Side-chain substitutions in a minibinder against a DUF4442 domain-containing protein

Target, a DUF4442 domain-containing protein from Sphingobacteriaceae: MKLSNNSLKWLMRFYPPLFFQRIWVKHISKDFKSIEVKINKSLLNKNYNGTIFGGTIFSAADPFYSIMFWQLFRHKSFKVIGWLKSAEIQYKKPGSTDLTLIFSLTEEDVREAEDALTTIGKFEKAYPVEARNKKGELCAMIYTNVWMRRIQPDEHSKAGF

Starting binder, 69 residues: GFEEFDLDGGAAFAADDDGRIVEFTLEDGETHRFDLDKLDSLESFAKFYELVFYFFFKGPHHLENHGDN

Modelled complex:
Amino acid sequence: MKLSNNSLKWLMRFYPPLFFQRIWVKHISKDFKSIEVKINKSLLNKNYNGTIFGGTIFSAADPFYSIMFWQLFRHKSFKVIGWLKSAEIQYKKPGSTDLTLIFSLTEEDVREAEDALTTIGKFEKAYPVEARNKKGELCAMIYTNVWMRRIQPDEHSKAGF
Amino acid sequence: GFEEFDLDGGAAFAADDDGRIVEFTLEDGETHRFDLDKLDSLESFAKFYELVFYFFFKGPHHLENHGDN
Repeated sequence: MKLSNNSLKWLMRFYPPLFFQRIWVKHISKDFKSIEVKINKSLLNKNYNGTIFGGTIFSAADPFYSIMFWQLFRHKSFKVIGWLKSAEIQYKKPGSTDLTLIFSLTEEDVREAEDALTTIGKFEKAYPVEARNKKGELCAMIYTNVWMRRIQPDEHSKAGF
Repeated sequence: GFEEFDLDGGAAFAADDDGRIVEFTLEDGETHRFDLDKLDSLESFAKFYELVFYFFFKGPHHLENHGDN
């Protein structure tokens, strides 16, 4: 599926797992190499200590590197499927304010993934993202291990959500 | 500033830059505005999620009809 950055932004804003946890996509770059995400601290995502629930922080990290690669490769002669295979999250400080997450891929990151998909038909790599509070302090360090493979010509497409 | 997503028949969503203020515009032009930091009554919660559910799943202009295919 080929989406503009603006269409993807609004689709993800209203995607129920993100919407109901108050996870808001603030920006998606036109080249899909940068996404900015904000967690709005609220009744819907705070724990009984009044800080952002750790599961909400993980939910904010979960989909975006996979979606970036999905859109980056939407025009290739091959089709790709993939998902988040595994992740590690380290909770450093309580999420006492709204949190910001920034996802970024370099041209080298994209080239590395494309080369692997072209030559061996699969790619797996962990990408970092940080959750930072309004003071810029690191509240969580997340590594998301993205897995992708080429779809064979005779293979049924796997459904998305 | 408000960002707006227009749907068929004059319906729309809108939200501020942070997604704290959300606004639904129905086909008849009636507008429902919510501050998501101030959803503090059962009635306001119920109305908000009624509109979310309508726009996502049930209305003639729900998001499935505007998915890019």

The target site has a hydrophobic, largely helical patch (W10, L11, F14, P16, F19, F20), with W24 on a nearby strand and several basic residues (K9, R13, R22, K26, K38). All structures and binding outcomes here are computed rather than measured.

Each trial alters the parent sequence, meaning the best binder so far. Substitutions carry forward only where stated.

Trial 1. Problem: Binder loop residue R20 grazes target R22. Is R to N at position 20 going to make binding worse?

Solution: No, predicted binding is about equal. N20 hydrogen-bonds to target R22, an exchange that apparently gains little.

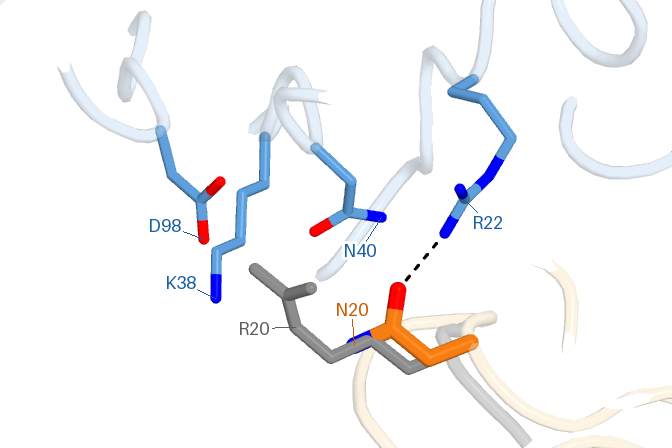
R to N at position 20 near target R22, K38, N40 and D98, with the old side chain gray, the new one orange and target residues blue. The close-ups each come from a single predicted structure, whose polar contacts are dashed; only those that persist from model to model count as bonds in the text.

Trial 2. Problem: F45, in the binder's helix, has no consistent target contact. What does F to Y at position 45 do to binding?

Solution: Nothing notable; predicted binding holds steady. Y45 rests against target L44, a contact perhaps too peripheral to matter.

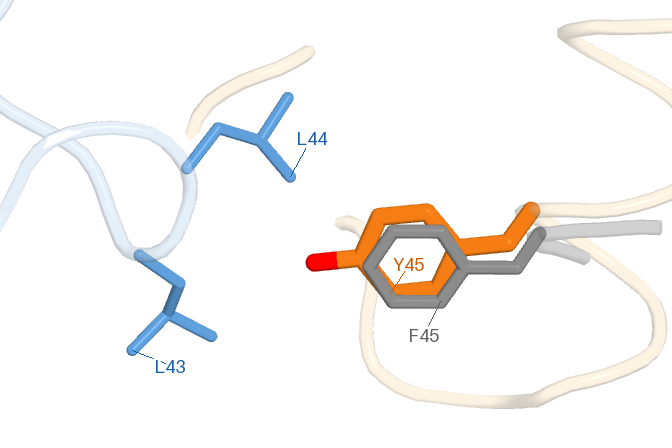
F to Y at position 45, with target L43 and L44.

Trial 3. Problem: Binder E3 forms salt bridges with target K9 and R13, as binder D18 does with target K26 and K38. Do E to R at position 3 and D to Y at position 18 together strengthen or weaken the complex?

Solution: They are predicted to weaken it greatly. No reliable pose emerges. Losing both acids and adding a positive charge beside basic target residues probably spoils the charge match.

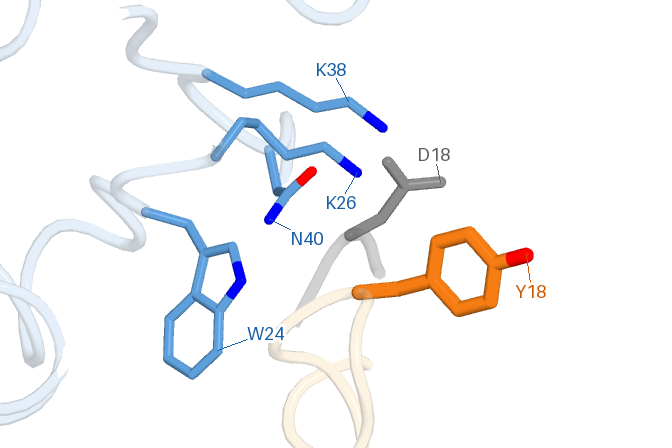
D to Y at position 18, with target W24, K26, K38 and N40.

Trial 4. Problem: Binder strand residue D16 brushes target W24, and binder helix residue F56 lies against target F14 and P16. Predict the effect of D to S at position 16 plus F to W at position 56 on complex formation.

Solution: It is predicted to be essentially unaffected. S16 remains marginal, W56 also reaches target L11 and Y15, and binder F48 meets target F20. However, binder D18 loses its salt bridges, possibly cancelling those gains.

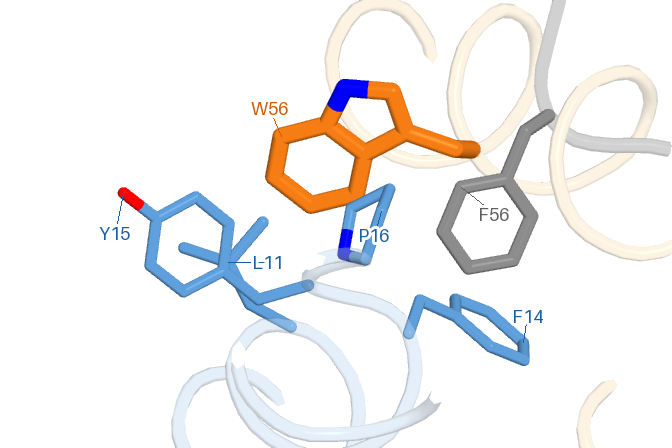
F to W at position 56, with target L11, F14, Y15 and P16.

Trial 5. Problem: Binder loop residue D37 forms a salt bridge with target R22. How would you describe the impact of D to Q at position 37?

Solution: Negligible, as modelled. Q37 hydrogen-bonds to target R22 and the backbone of target K41, which may compensate for the lost charge pair.

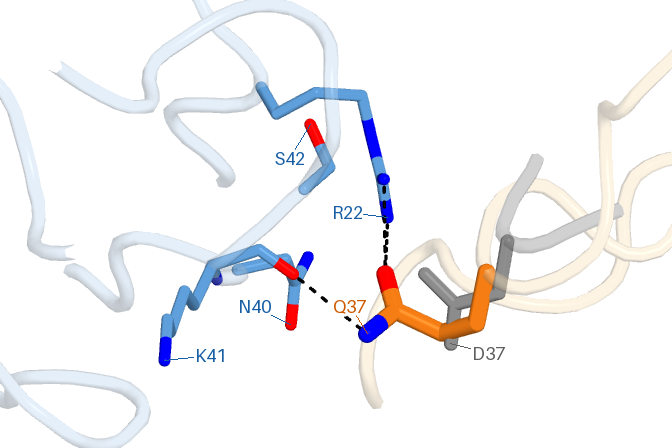
D to Q at position 37, with target R22, N40, K41 and S42.

Trial 6. Problem: Binder E3 pairs with target K9 and R13, and binder D37 with target R22. What would you expect from E to K at position 3 with D to M at position 37?

Solution: Much weaker predicted binding. The binder has no dependable placement. The target's basic residues plausibly repel lysine, and methionine cannot form a salt bridge, but this trial does not separate the effects.

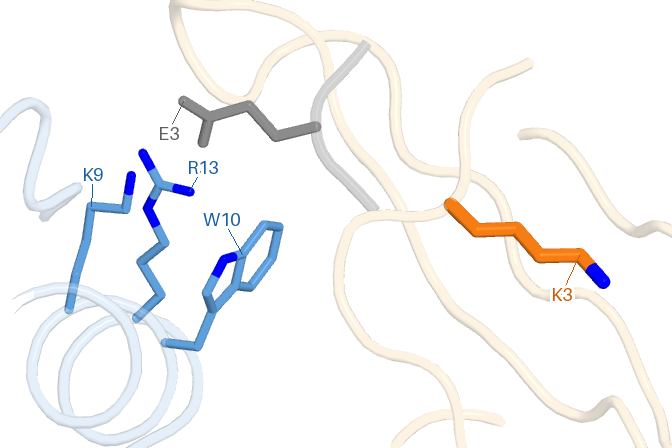
E to K at position 3, overlaid on the parent's pose, with target K9, W10 and R13.

Trial 7. Problem: Binder R20 and F57 only skim target R22 and P16, respectively. Will R to Y at position 20 with F to L at position 57 worsen binding?

Solution: No, modelled binding is similar. Y20 hydrogen-bonds to target K38 and D98 and leans on N40, while L57 makes no lasting contact. Binder A15 and V22 reach target W10 and F14, respectively. These added contacts leave the tie unexplained.

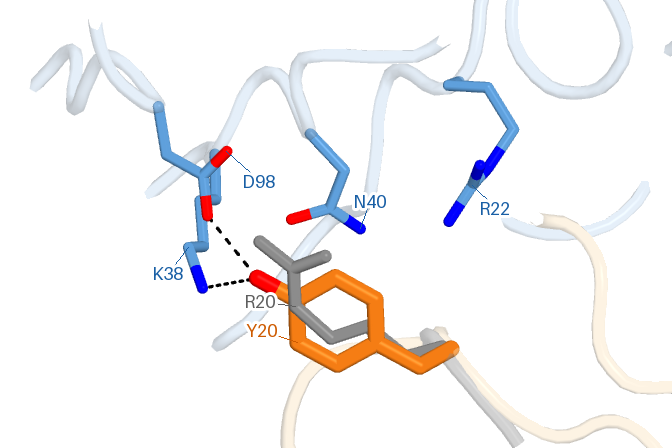
R to Y at position 20, with target R22, K38, N40 and D98.

Trial 8. Problem: F5, on the binder's first strand, sits against target W10. What does F to V at position 5 do to binding?

Solution: Predicted binding holds steady. V5 touches target W10 and F14, suggesting that a smaller hydrophobic side chain suffices.

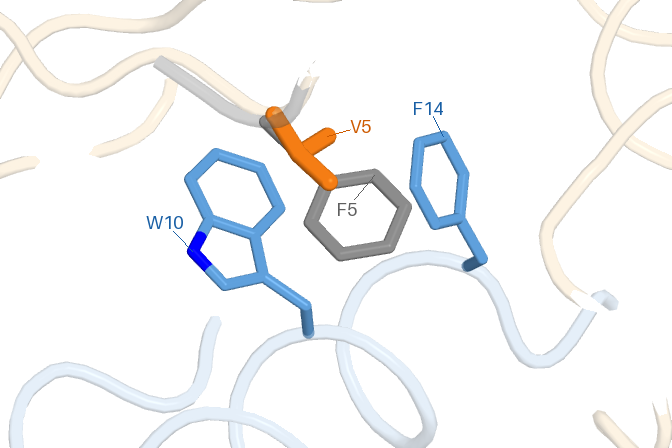
F to V at position 5, with target W10 and F14.

Trial 9. Problem: Binder helix residue G59 makes no persistent target contact. Does G to M at position 59 strengthen or weaken the complex?

Solution: It strengthens the predicted complex and enters the parent sequence. M59 nestles against target W10, L11 and F14. Binder F55 also meets target F14, and binder D68 hydrogen-bonds to target S4 and S7. Methionine probably covers hydrophobic surface that glycine leaves open, and it may steady the helix.

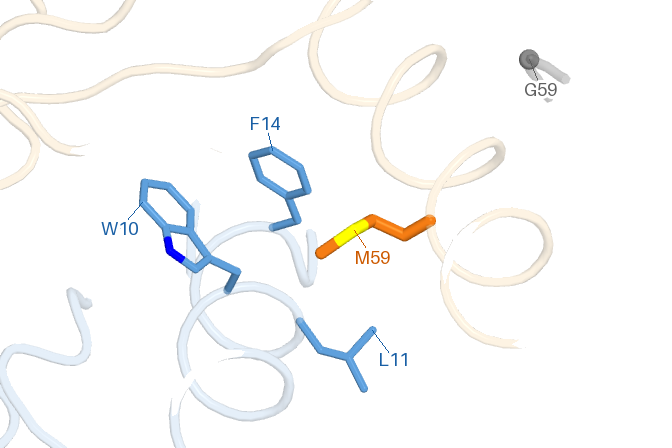
G to M at position 59, with target W10, L11 and F14 and the old binder overlaid on the new pose.

Trial 10. Problem: E3, on the binder's first strand, touches target W10 while pairing with target K9 and R13. Predict the effect of E to L at position 3 on complex formation.

Solution: Complex formation is predicted to be disfavoured. L3 retains the W10 contact but loses both salt bridges. Alongside trials 3 and 6, this suggests that negative charge matters here.

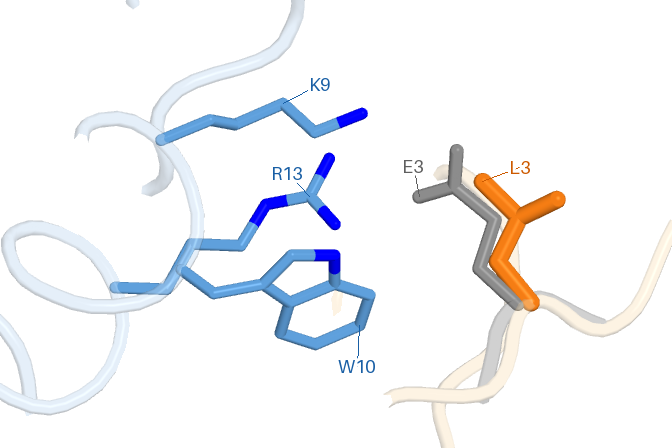
E to L at position 3, with target K9, W10 and R13.

Trial 11. Problem: A12, on the binder's second strand, has no regular target partner. How would you describe the impact of A to S at position 12?

Solution: Negligible, by prediction. S12 finds no partner either, so the position probably lies outside the interface.

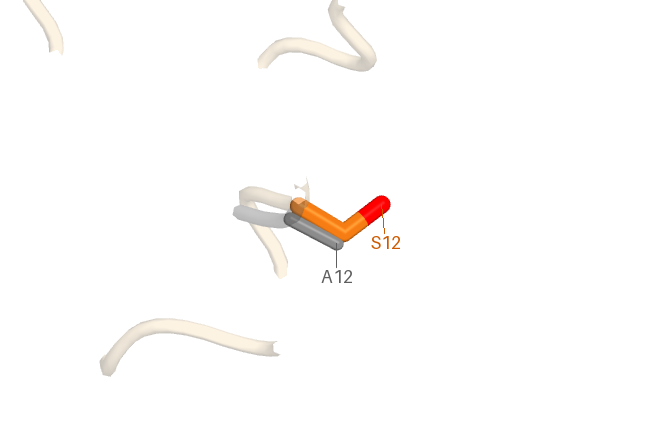
A to S at position 12, with no target residue close enough to draw.

Trial 12. Problem: Binder loop residue D18 pairs with target K26 and K38 and makes a backbone hydrogen bond to target N40. What would you expect from D to Y at position 18 alone?

Solution: Weaker predicted binding. Y18 keeps the backbone bond and still lies against K38, but forms neither salt bridge. Binder F55 and M59 lose target F14, although binder F56 gains target L11. The missing charge is a likely cause.

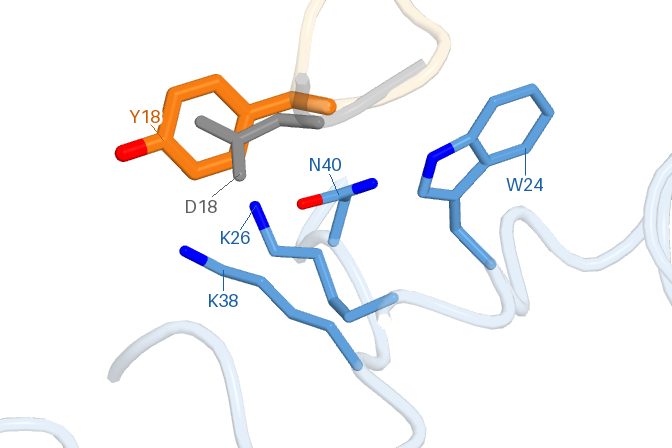
D to Y at position 18, with target W24, K26, K38 and N40.

Trial 13. Problem: Binder loop residue D17 makes backbone hydrogen bonds to target W24 and K26, and the binder's terminal N69 touches target K2. Will D to V at position 17 with N to W at position 69 worsen binding?

Solution: No, predicted binding is about equal. V17 keeps only the W24 bond, W69 bonds backbone to backbone with K2, and binder D18 stops packing against target K38. Backbone bonding may explain the tolerance for different side chains.

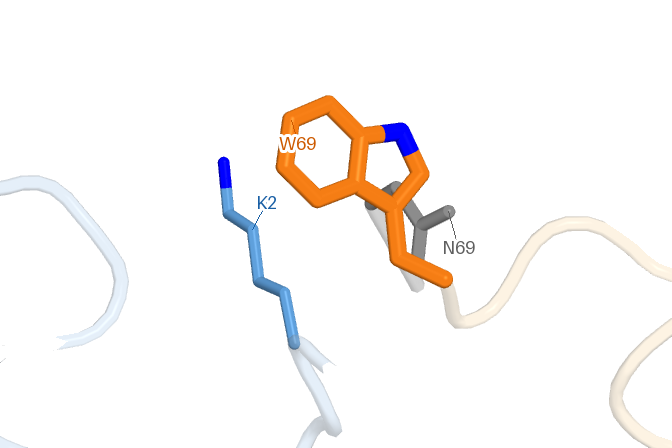
N to W at position 69, with target K2.

Trial 14. Problem: Binder D17 again starts with its backbone bonds to target W24 and K26. What does D to Y at position 17 do to binding?

Solution: Nothing notable is predicted. As with valine, the W24 bond survives, while the K26 bond and binder D18's packing against target K38 disappear. This position seems to work mainly through its backbone.

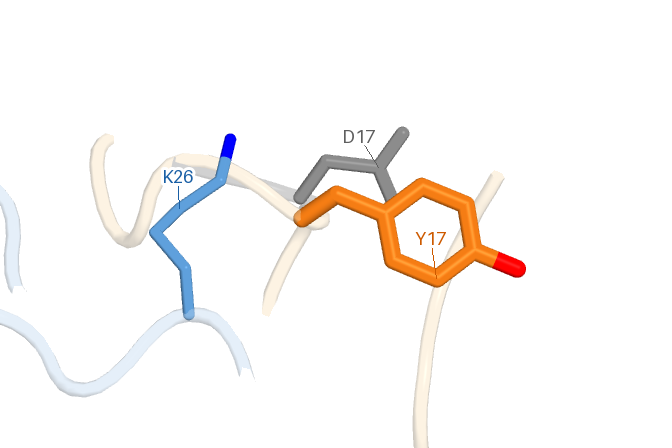
D to Y at position 17, with target K26.

Trial 15. Problem: Binder helix residue F48 presses against target F19 and F20. Does F to L at position 48 strengthen or weaken the complex?

Solution: It is predicted to strengthen it greatly, and it joins the parent sequence. L48 keeps both partners, and binder F45 now reaches target F20. The smaller leucine may let the helix seat better, though the contacts hardly explain so large a gain.

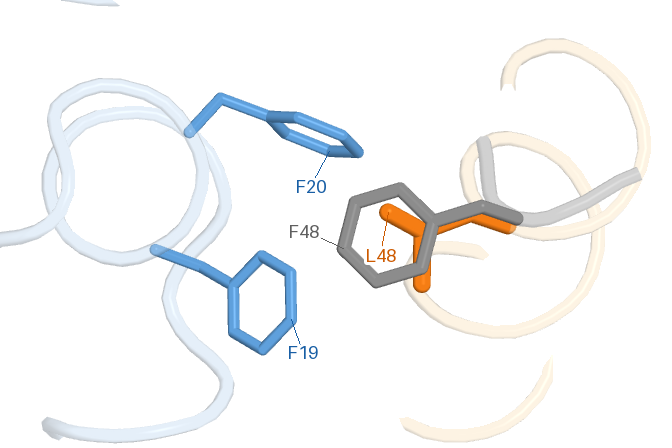
F to L at position 48, with target F19 and F20.

Trial 16. Problem: Binder N69 now just brushes target L3. Predict the effect of N to D at position 69 on complex formation.

Solution: It is predicted to be about unchanged. D69 has no stable contact, suggesting that this last residue contributes little.

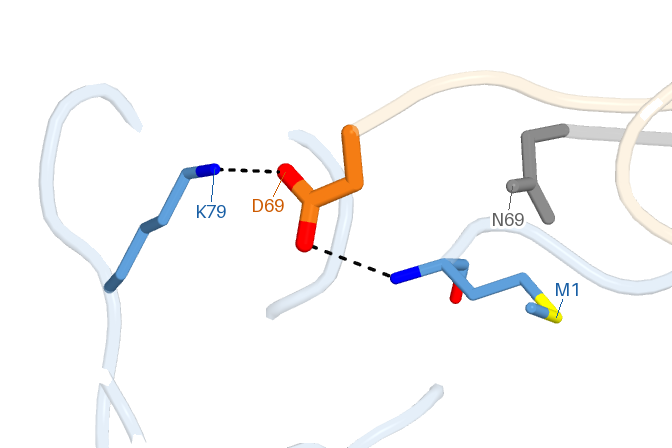
N to D at position 69, with target M1 and K79 and the old binder overlaid on the new pose.

Trial 17. Problem: Binder loop residue G19 lightly contacts target R22 and W24. How would you describe the impact of G to I at position 19?

Solution: Strongly negative, as modelled. The binder adopts a different pose, with I19 touching target N6 and making backbone hydrogen bonds to target N6 and W10. The original arrangement probably needs glycine's small size or unusual backbone angles.

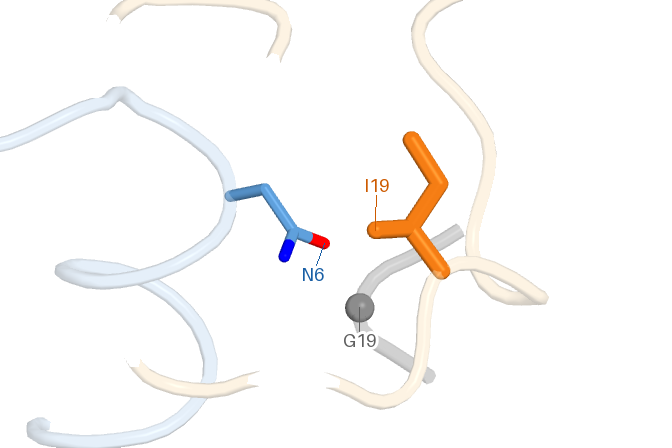
G to I at position 19, with target N6 and the old binder overlaid on the new pose.

Trial 18. Problem: Binder strand residue F13 contacts target W10 and F14, and binder helix residue L63 contacts target L3. What would you expect from F to I at position 13 with L to F at position 63?

Solution: Stronger predicted binding, so both enter the parent sequence. I13 keeps the same partners, while F63 spans target M1, L3, S7 and L11. A better strand fit, broader helix packing or both could be responsible.

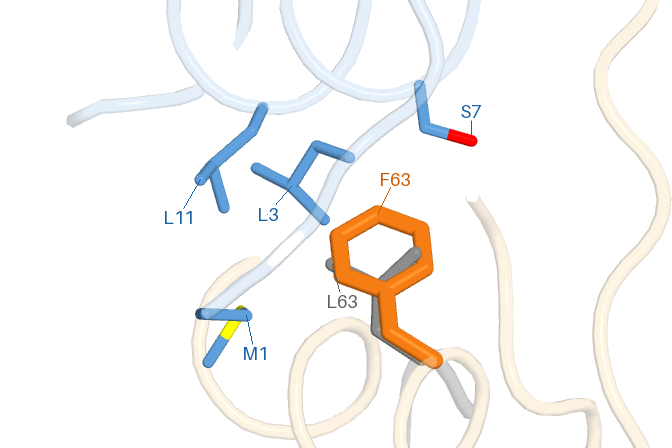
L to F at position 63, with target M1, L3, S7 and L11.

Trial 19. Problem: Binder F63 lies across target M1, L3, S7 and L11. Is F to N at position 63 going to make binding worse?

Solution: No, predicted binding is about equal. N63 holds none of those contacts, but the pose shifts and binder H61 meets target L11. This may compensate, and it cautions against crediting F63 alone for the previous gain.

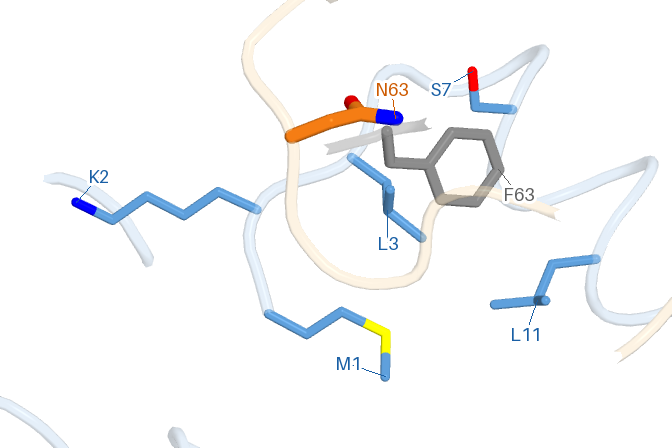
F to N at position 63, with target M1, K2, L3, S7 and L11.

The best design comes from trial 18 and is predicted to bind far better than the start. It carries F to I at position 13, F to L at position 48, G to M at position 59 and L to F at position 63.

Final binder: GFEEFDLDGGAAIAADDDGRIVEFTLEDGETHRFDLDKLDSLESFAKLYELVFYFFFKMPHHFENHGDN

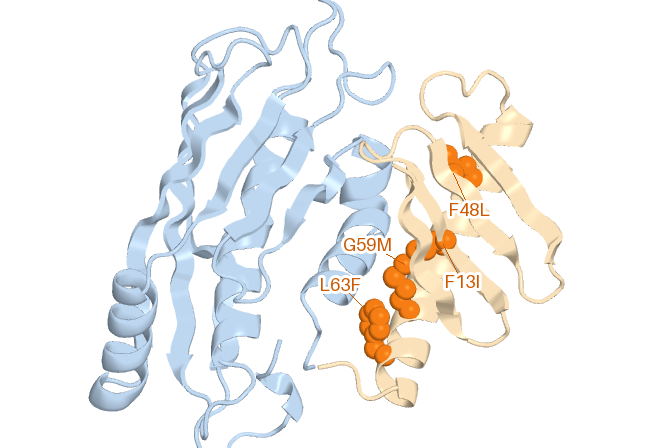
The final complex, with the target pale blue, the binder pale orange and side chains that differ from the start as orange spheres.

For this target, the predictions favour a hydrophobic binder face supported by two acids: E3 opposite target K9 and R13, and D18 opposite target K26 and K38. On the binder's helix, they prefer leucine to phenylalanine at position 48, against target F19 and F20, and methionine to glycine at position 59, against target W10, L11 and F14. Binder F5, V52 and F56 add nonpolar packing. Binder I13 and F63 are favoured as a pair, although position 63 also accepts asparagine.

Binder positions 12, 16, 17, 20, 45, 57 and 69 tolerate the substitutions tried, and position 37 accepts glutamine. The predictions argue against removing the acid at position 3 or 18, putting a bulky branched residue in place of binder G19, or assuming that extra contacts alone make a better design.